The target is the ribonuclease P protein component from Gammaproteobacteria.

Target sequence: MNYRFTRAQRLLTPADYSRTFDHPFRSSDRYFTVLAKAQAEKGQGRLGLAIAKKQLKKAHDRNLVKRIVRESFRLQQEKLTGFDIVVLVKGNVSLDNRQLLHQSLKQHWERIEKL

Starting nanobody, numbered sequentially along its chain: QVQLVESGGGLVQPGGSLRLSCAASGSISILIRVGWYRQAPGKQRELVAHISVRGRTDYADSVKGRFTISRDNAKNTVYLQMNSLKPEDTAVYYCNELREYYDDSGRRYPDEYTSWGQGTQVTVSS

All structures and binding effects here are model predictions, and experiments might show something different.

The first round makes the edit I30S in the nanobody's CDR1, and predicted binding is essentially unchanged. I30 rests against target A38, whereas the small, polar serine only grazes target K37. Binder I32 meanwhile picks up a contact with target F83, which may offset the lost nonpolar surface. The starting design remains the baseline.

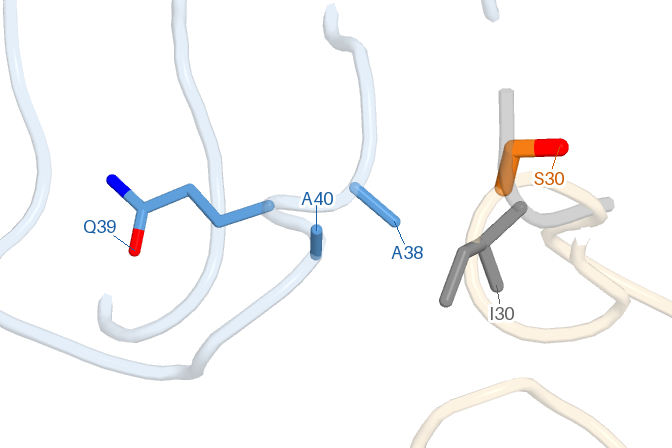
I30S beside target A38, Q39 and A40, with the old side chain in gray, the new one in orange and target residues in blue. In every panel, a dashed line is a polar contact in that particular model; the description keeps to bonds found in a majority of the models.

I30V, at the same position, is predicted to strengthen binding. Valine keeps the branched, nonpolar character of isoleucine with one carbon fewer, and its contact shifts from target A38 to the loop residue A40. The shorter side chain may sit more comfortably here, even though binder R56 stops leaning on target K114. This design becomes the baseline.

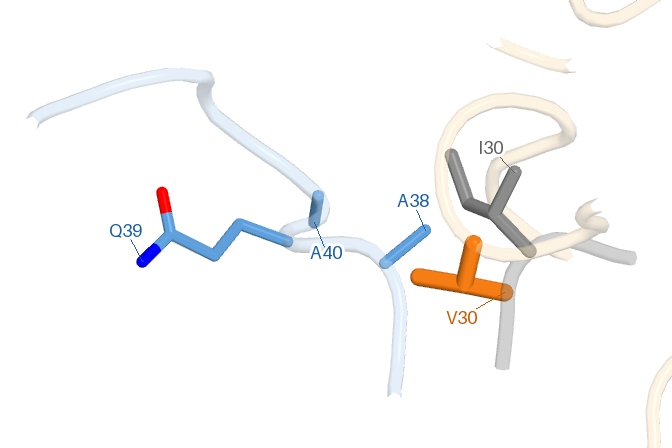
I30V with target A38, Q39 and A40.

In CDR2, V53I is computed to be unfavorable. Valine lies against target F83, and isoleucine keeps that contact while also reaching A38. However, the neighboring binder residue R54 now sits close to target K42. Repulsion between these positive charges could outweigh the added hydrophobic contact. V53 stays.

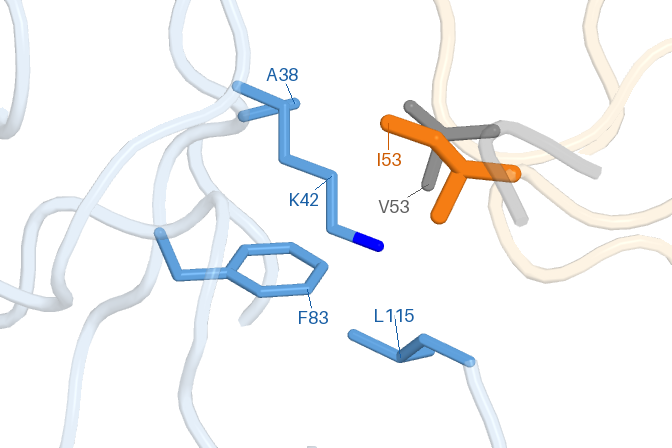
V53I among target A38, K42, F83 and L115.

The next round combines V53L+R99T+D104W and is predicted to destabilize the complex severely. In the baseline, V53 meets target F83, while in CDR3 R99 brushes target H23 and D104 lies against target D29 and forms a salt bridge with K90. Tryptophan cannot supply that negative charge, but the variant cannot be placed reliably on the target, so its contacts are unknown and no single edit can be blamed. The baseline is retained.

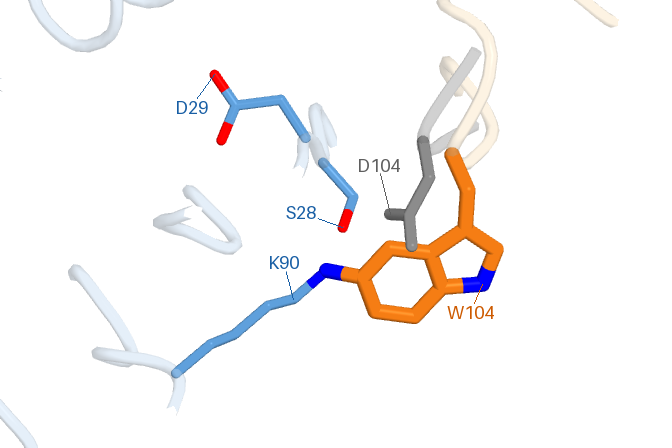
D104W near target S28, D29 and K90.

Y102F, which removes a hydroxyl group from CDR3, is expected to give a weaker binder. Y102 lies against target F25, S27 and R111, and its backbone hydrogen-bonds to that of R26 and S28 in a target strand. Phenylalanine preserves all of this. Elsewhere, a hydrogen bond to the backbone of target L115 passes from binder R56 to S52. The contacts do not clearly explain the decline, and tyrosine is kept.

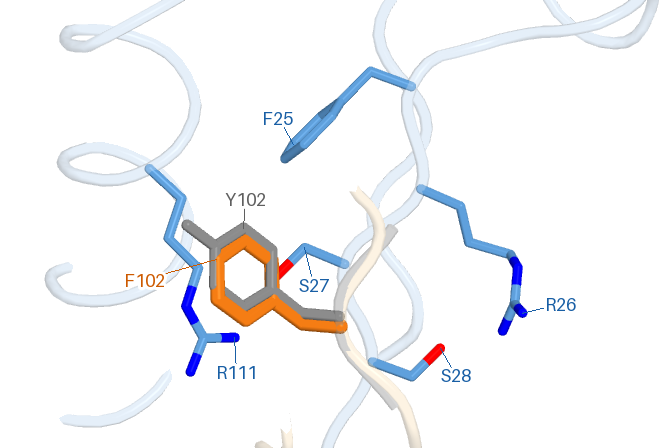
Y102F against target F25, R26, S27, S28 and R111.

With R54N+Y102L, binding is predicted to diminish sharply. Binder R54 normally hydrogen-bonds to the backbone of target K79 and T81 while resting on F83 and L115. Asparagine is much shorter and uncharged, so it would probably struggle to do both jobs. Leucine simultaneously alters the residue that pairs with the target strand. No dependable bound arrangement emerges to distinguish these effects, and neither edit is adopted.

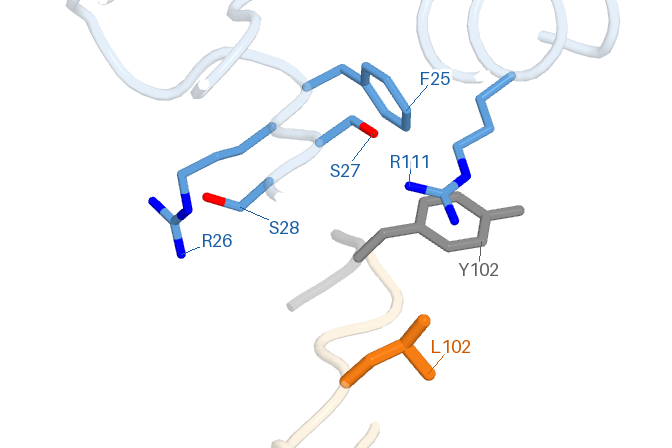
Y102L, laid onto the earlier design's pose, with target F25 through S28 and R111.

V30G+Y102W is computed to be strongly unfavorable. Glycine removes the side chain that meets target A40 and makes CDR1 more flexible, while tryptophan brings a larger ring system to the site by target F25, S27 and R111. Either looseness or crowding could be responsible, but the modelled complex is too uncertain to tell. The baseline stands.

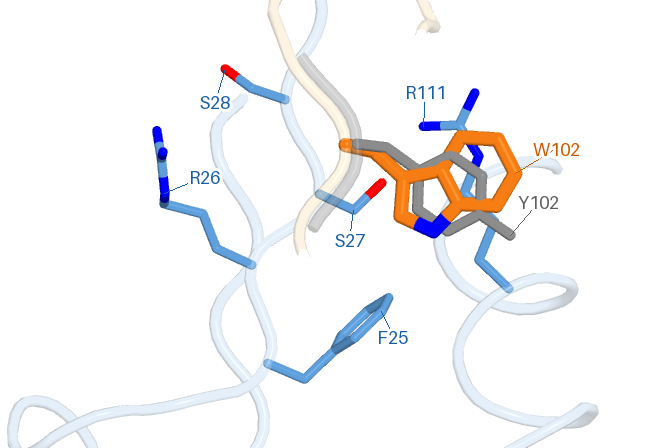
Y102W with target F25 through S28 and R111.

The combination S52T+Y101L+G106Q is expected to be a far weaker binder. In the baseline, S52 skims target L115, Y101 lies against target R26, and G106 just reaches target R111. Leucine gives up an aromatic face, a good partner for arginine, and the other edits add bulk close to the target. These remain possible causes only, because the variant has no trustworthy placement. It is set aside.

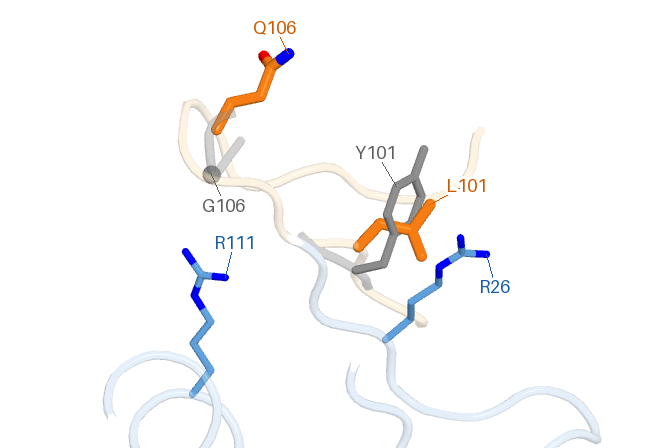
Y101L and G106Q with target R26 and R111.

Y102I alone leaves predicted binding about where it was. Isoleucine retains the contacts with target F25, S27 and R111 and the backbone pairing with R26 and S28, while binder R56 regains its contact with target K114. Neither a ring nor a hydroxyl therefore appears essential at position 102, and the result for phenylalanine cannot be put down simply to a missing hydroxyl. With no gain, the baseline keeps Y102.

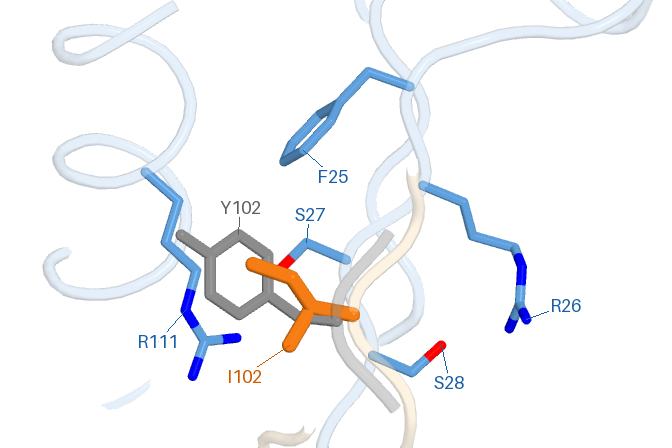
Y102I against target F25 through S28 and R111.

Three consecutive CDR3 edits, R99Q+E100V+Y101T, are predicted to weaken binding greatly. Q99 grazes target H23 and P24, V100 meets F25 more fully than glutamate did, and T101 still touches R26. CDR1 even gains contacts with target K37 and A38. Yet binder R54 again approaches the like charge of target K42, and threonine offers R26 less surface than tyrosine. Both may contribute, although the contacts hardly account for so large a drop. The edits are discarded.

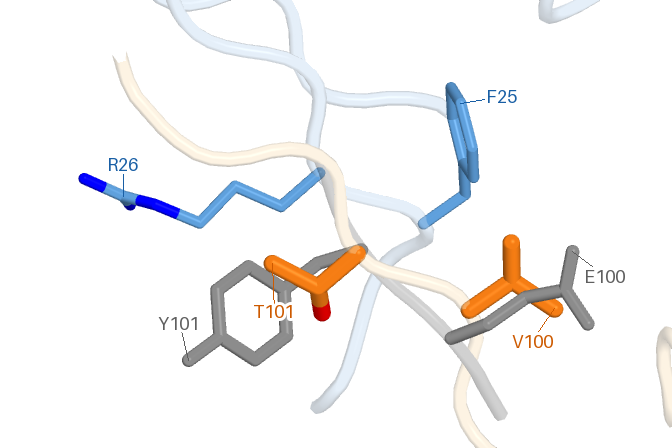
E100V and Y101T beside target F25 and R26.

R54K+R56Y+Y102T is also predicted to destabilize the complex greatly. The baseline's CDR2 arginines bind target backbone, R54 at K79 and T81, and R56 at E113 and L115. Lysine keeps the charge but lacks arginine's broad, flat array of hydrogen-bond donors, and tyrosine has neither feature. Threonine also shrinks the side chain facing target F25. With the binding geometry unresolved, the cost cannot be divided among the edits, and the baseline holds.

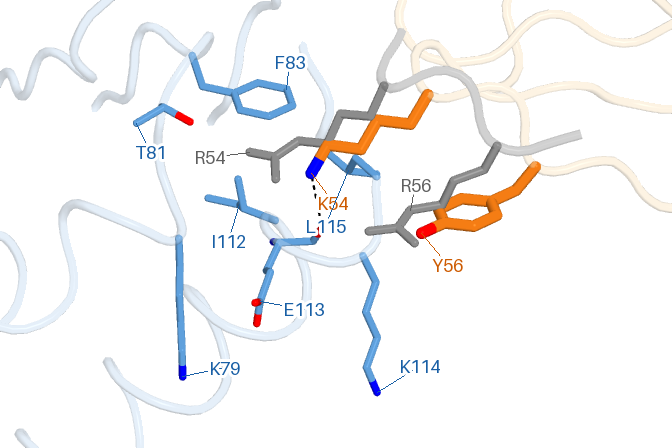
R54K and R56Y with target K79, T81, F83 and I112 through L115.

In CDR1, S29W+I32L+R33F is expected to produce a much weaker binder. Before the edits, S29 hydrogen-bonds to target A40 and, through its own backbone, to K42. I32 sits against target F83 and L115, and R33 lightly touches K114 and L115. Replacing polar residues with large aromatics while changing the branching at position 32 could disturb the loop's fit, though the model yields no firm complex in which to check. None is carried forward.

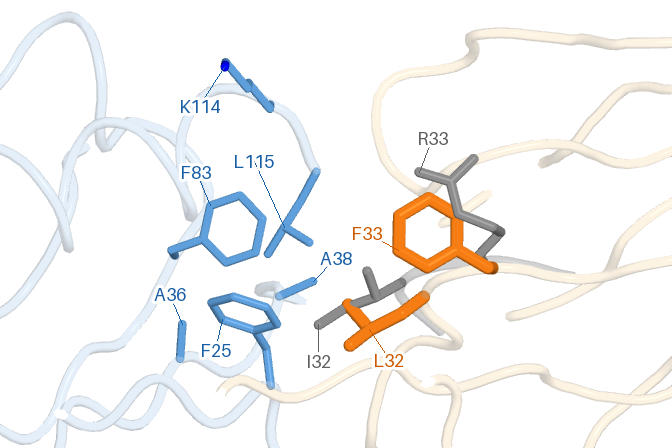
I32L and R33F with target F25, A36, A38, F83, K114 and L115.

The single edit R99Y is predicted to diminish binding. Tyrosine makes fuller contact with target H23 than arginine did, and binder E100 settles against target F25. Closer contact does not pay off here, for reasons the contacts leave open; arginine's charge or hydrogen-bonding capacity may matter more. R99 is retained.

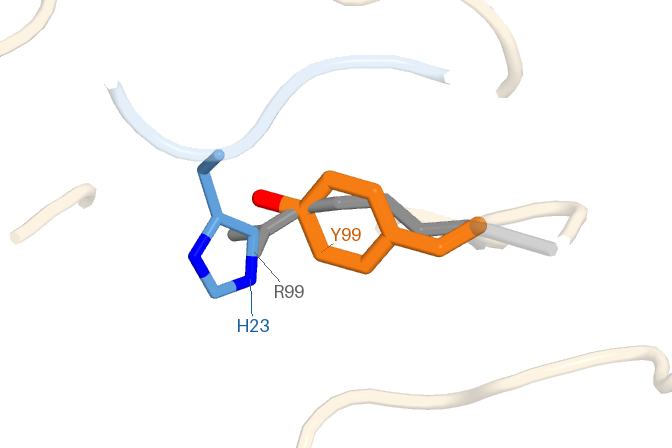
R99Y next to target H23.

R56K+E100Y is predicted to boost binding. The edited residues themselves do little at the interface: K56 loses arginine's hydrogen bonds to target E113 and L115, and Y100 only skims target F25. The gains appear elsewhere, as binder V30 reaches target A38, R99 hydrogen-bonds to the backbone of target H23, and binder Y113 comes to rest against that histidine. Tyrosine may help arrange CDR3, but its effect is not separated from that of lysine. Both edits enter the baseline.

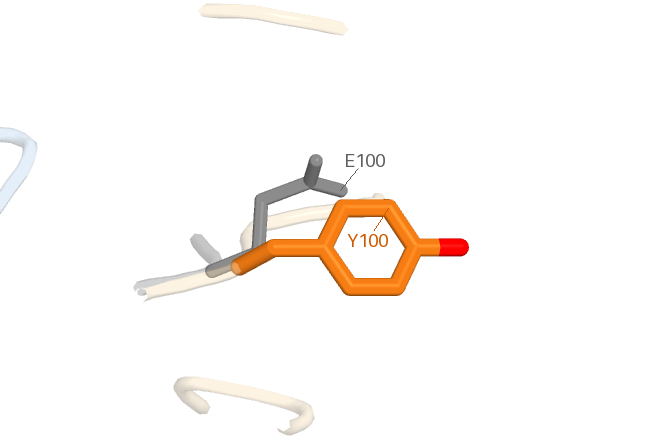
E100Y, with no target residue close enough to be drawn.

Y100F+Y102F+D111E is computed to be unfavorable. F100 gains firmer contact with target F25 and reaches L115, F102 keeps the contacts of tyrosine, and binder E111 loses the faint touch that aspartate made with target P24. The decline agrees with the earlier result for Y102F alone, so it says little about the other edits. The baseline is unchanged.

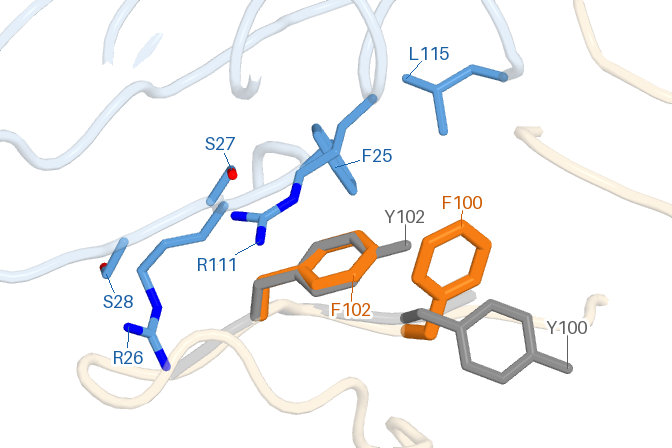
Y102F and Y100F with target F25 through S28, R111 and L115.

V30S+K56R+Y109R is predicted to stabilize the complex. Serine trades valine's contacts with target A38 and A40 for glancing ones with H23 and K37. The restored R56 again hydrogen-bonds to the backbone of target E113 and L115, while position 109 has no lasting target contact before or after. Binder R54 adds a hydrogen bond to the backbone of target I112 and a contact with L115, and I32 shifts from L115 to F25. Better anchoring of CDR2 is a plausible explanation, though no edit is isolated. All three go into the baseline.

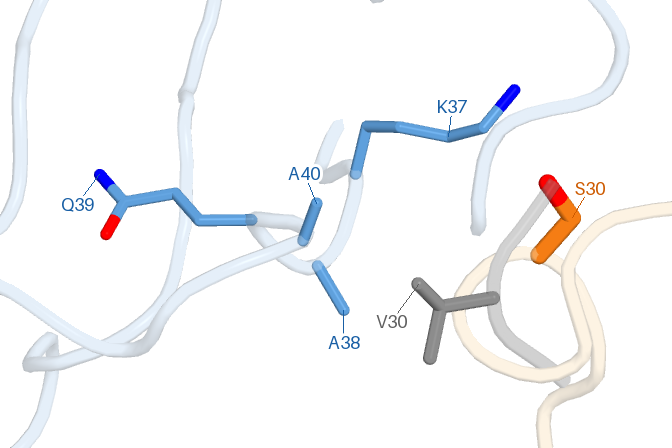
V30S beside target K37, A38, Q39 and A40.

R54I+D104N is predicted to weaken binding substantially. Isoleucine still touches target F83 but forfeits arginine's hydrogen bonds to the backbone of K79, T81, I112 and E113, along with its contact with L115. Binder V53 loses L115 too. In CDR3, asparagine reduces the salt bridge with target K90 to a neutral hydrogen bond. Polar anchors thus deteriorate in both loops, and either loss could be costly. The baseline is kept.

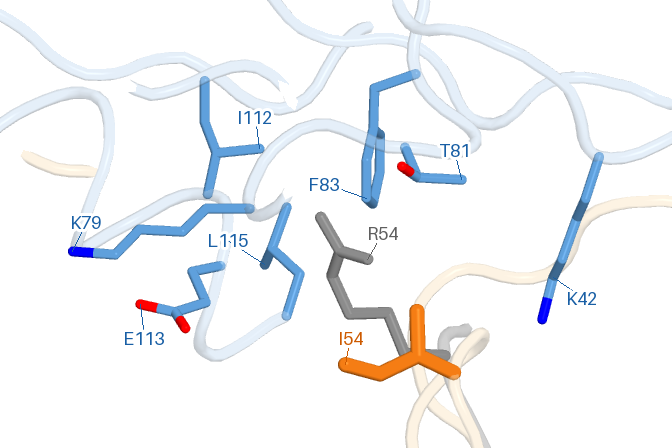
R54I with target K42, K79, T81, F83, I112, E113 and L115.

Y102I+D104A+Y113D is expected to be a far weaker binder. I102 maintains the strand pairing, but A104 cannot form the salt bridge with target K90, D113 no longer engages target H23, and the backbone of binder G106 loses its hydrogen bond to target R111. Since Y102I was roughly neutral in an earlier background, the other two edits are the likelier causes. The variant is not adopted.

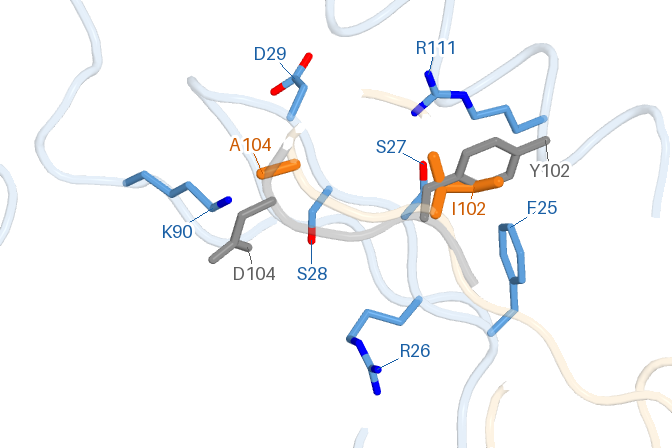
Y102I and D104A with target F25 through D29, K90 and R111.

The best design overall comes from the V30S+K56R+Y109R round. It differs from the start by I30S+E100Y+Y109R and is expected to be a much stronger binder, with a confidently modelled interface.

Final sequence: QVQLVESGGGLVQPGGSLRLSCAASGSISSLIRVGWYRQAPGKQRELVAHISVRGRTDYADSVKGRFTISRDNAKNTVYLQMNSLKPEDTAVYYCNELRYYYDDSGRRRPDEYTSWGQGTQVTVSS

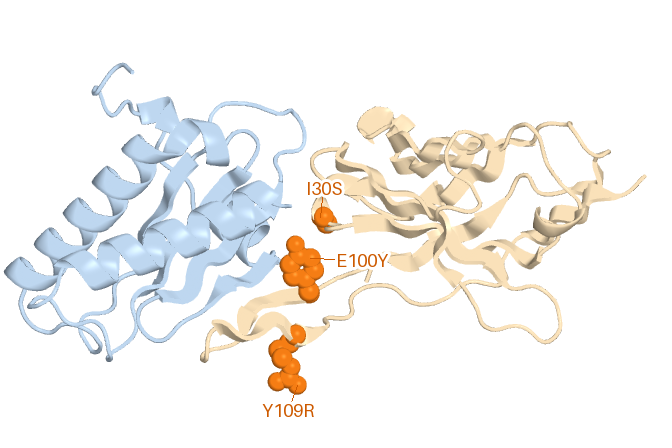
The whole final complex, with the target in pale blue, the binder in pale orange and side chains that differ from the start as orange spheres.

The predictions favor a binder that holds this target through its exposed backbone and nearby nonpolar surfaces. In CDR2, they favor R54, which combines backbone hydrogen bonds with contact against target F83 and L115, supported by a compact V53. R56 adds bonds to the target's C-terminal backbone, although an improved design could do without them. In CDR3, position 102 pairs with target R26 and S28 and covers F25; tyrosine suits it, isoleucine does about as well, and phenylalanine does worse. The favored design also places Y100 by target F25, Y101 against R26, R99 and Y113 at H23, and an acidic D104 opposite K90, though most of these preferences rest on combined edits. In CDR1, I32 supplies nonpolar contact with target F25, and position 30 accepts a small valine or serine.

The predictions argue against removing the polar anchors at binder positions 54 and 104, bringing R54 close to target K42, or loading CDR1 with large aromatics. Extra hydrophobic contact is not enough in itself, since both V53I and R99Y add it and are predicted to weaken binding.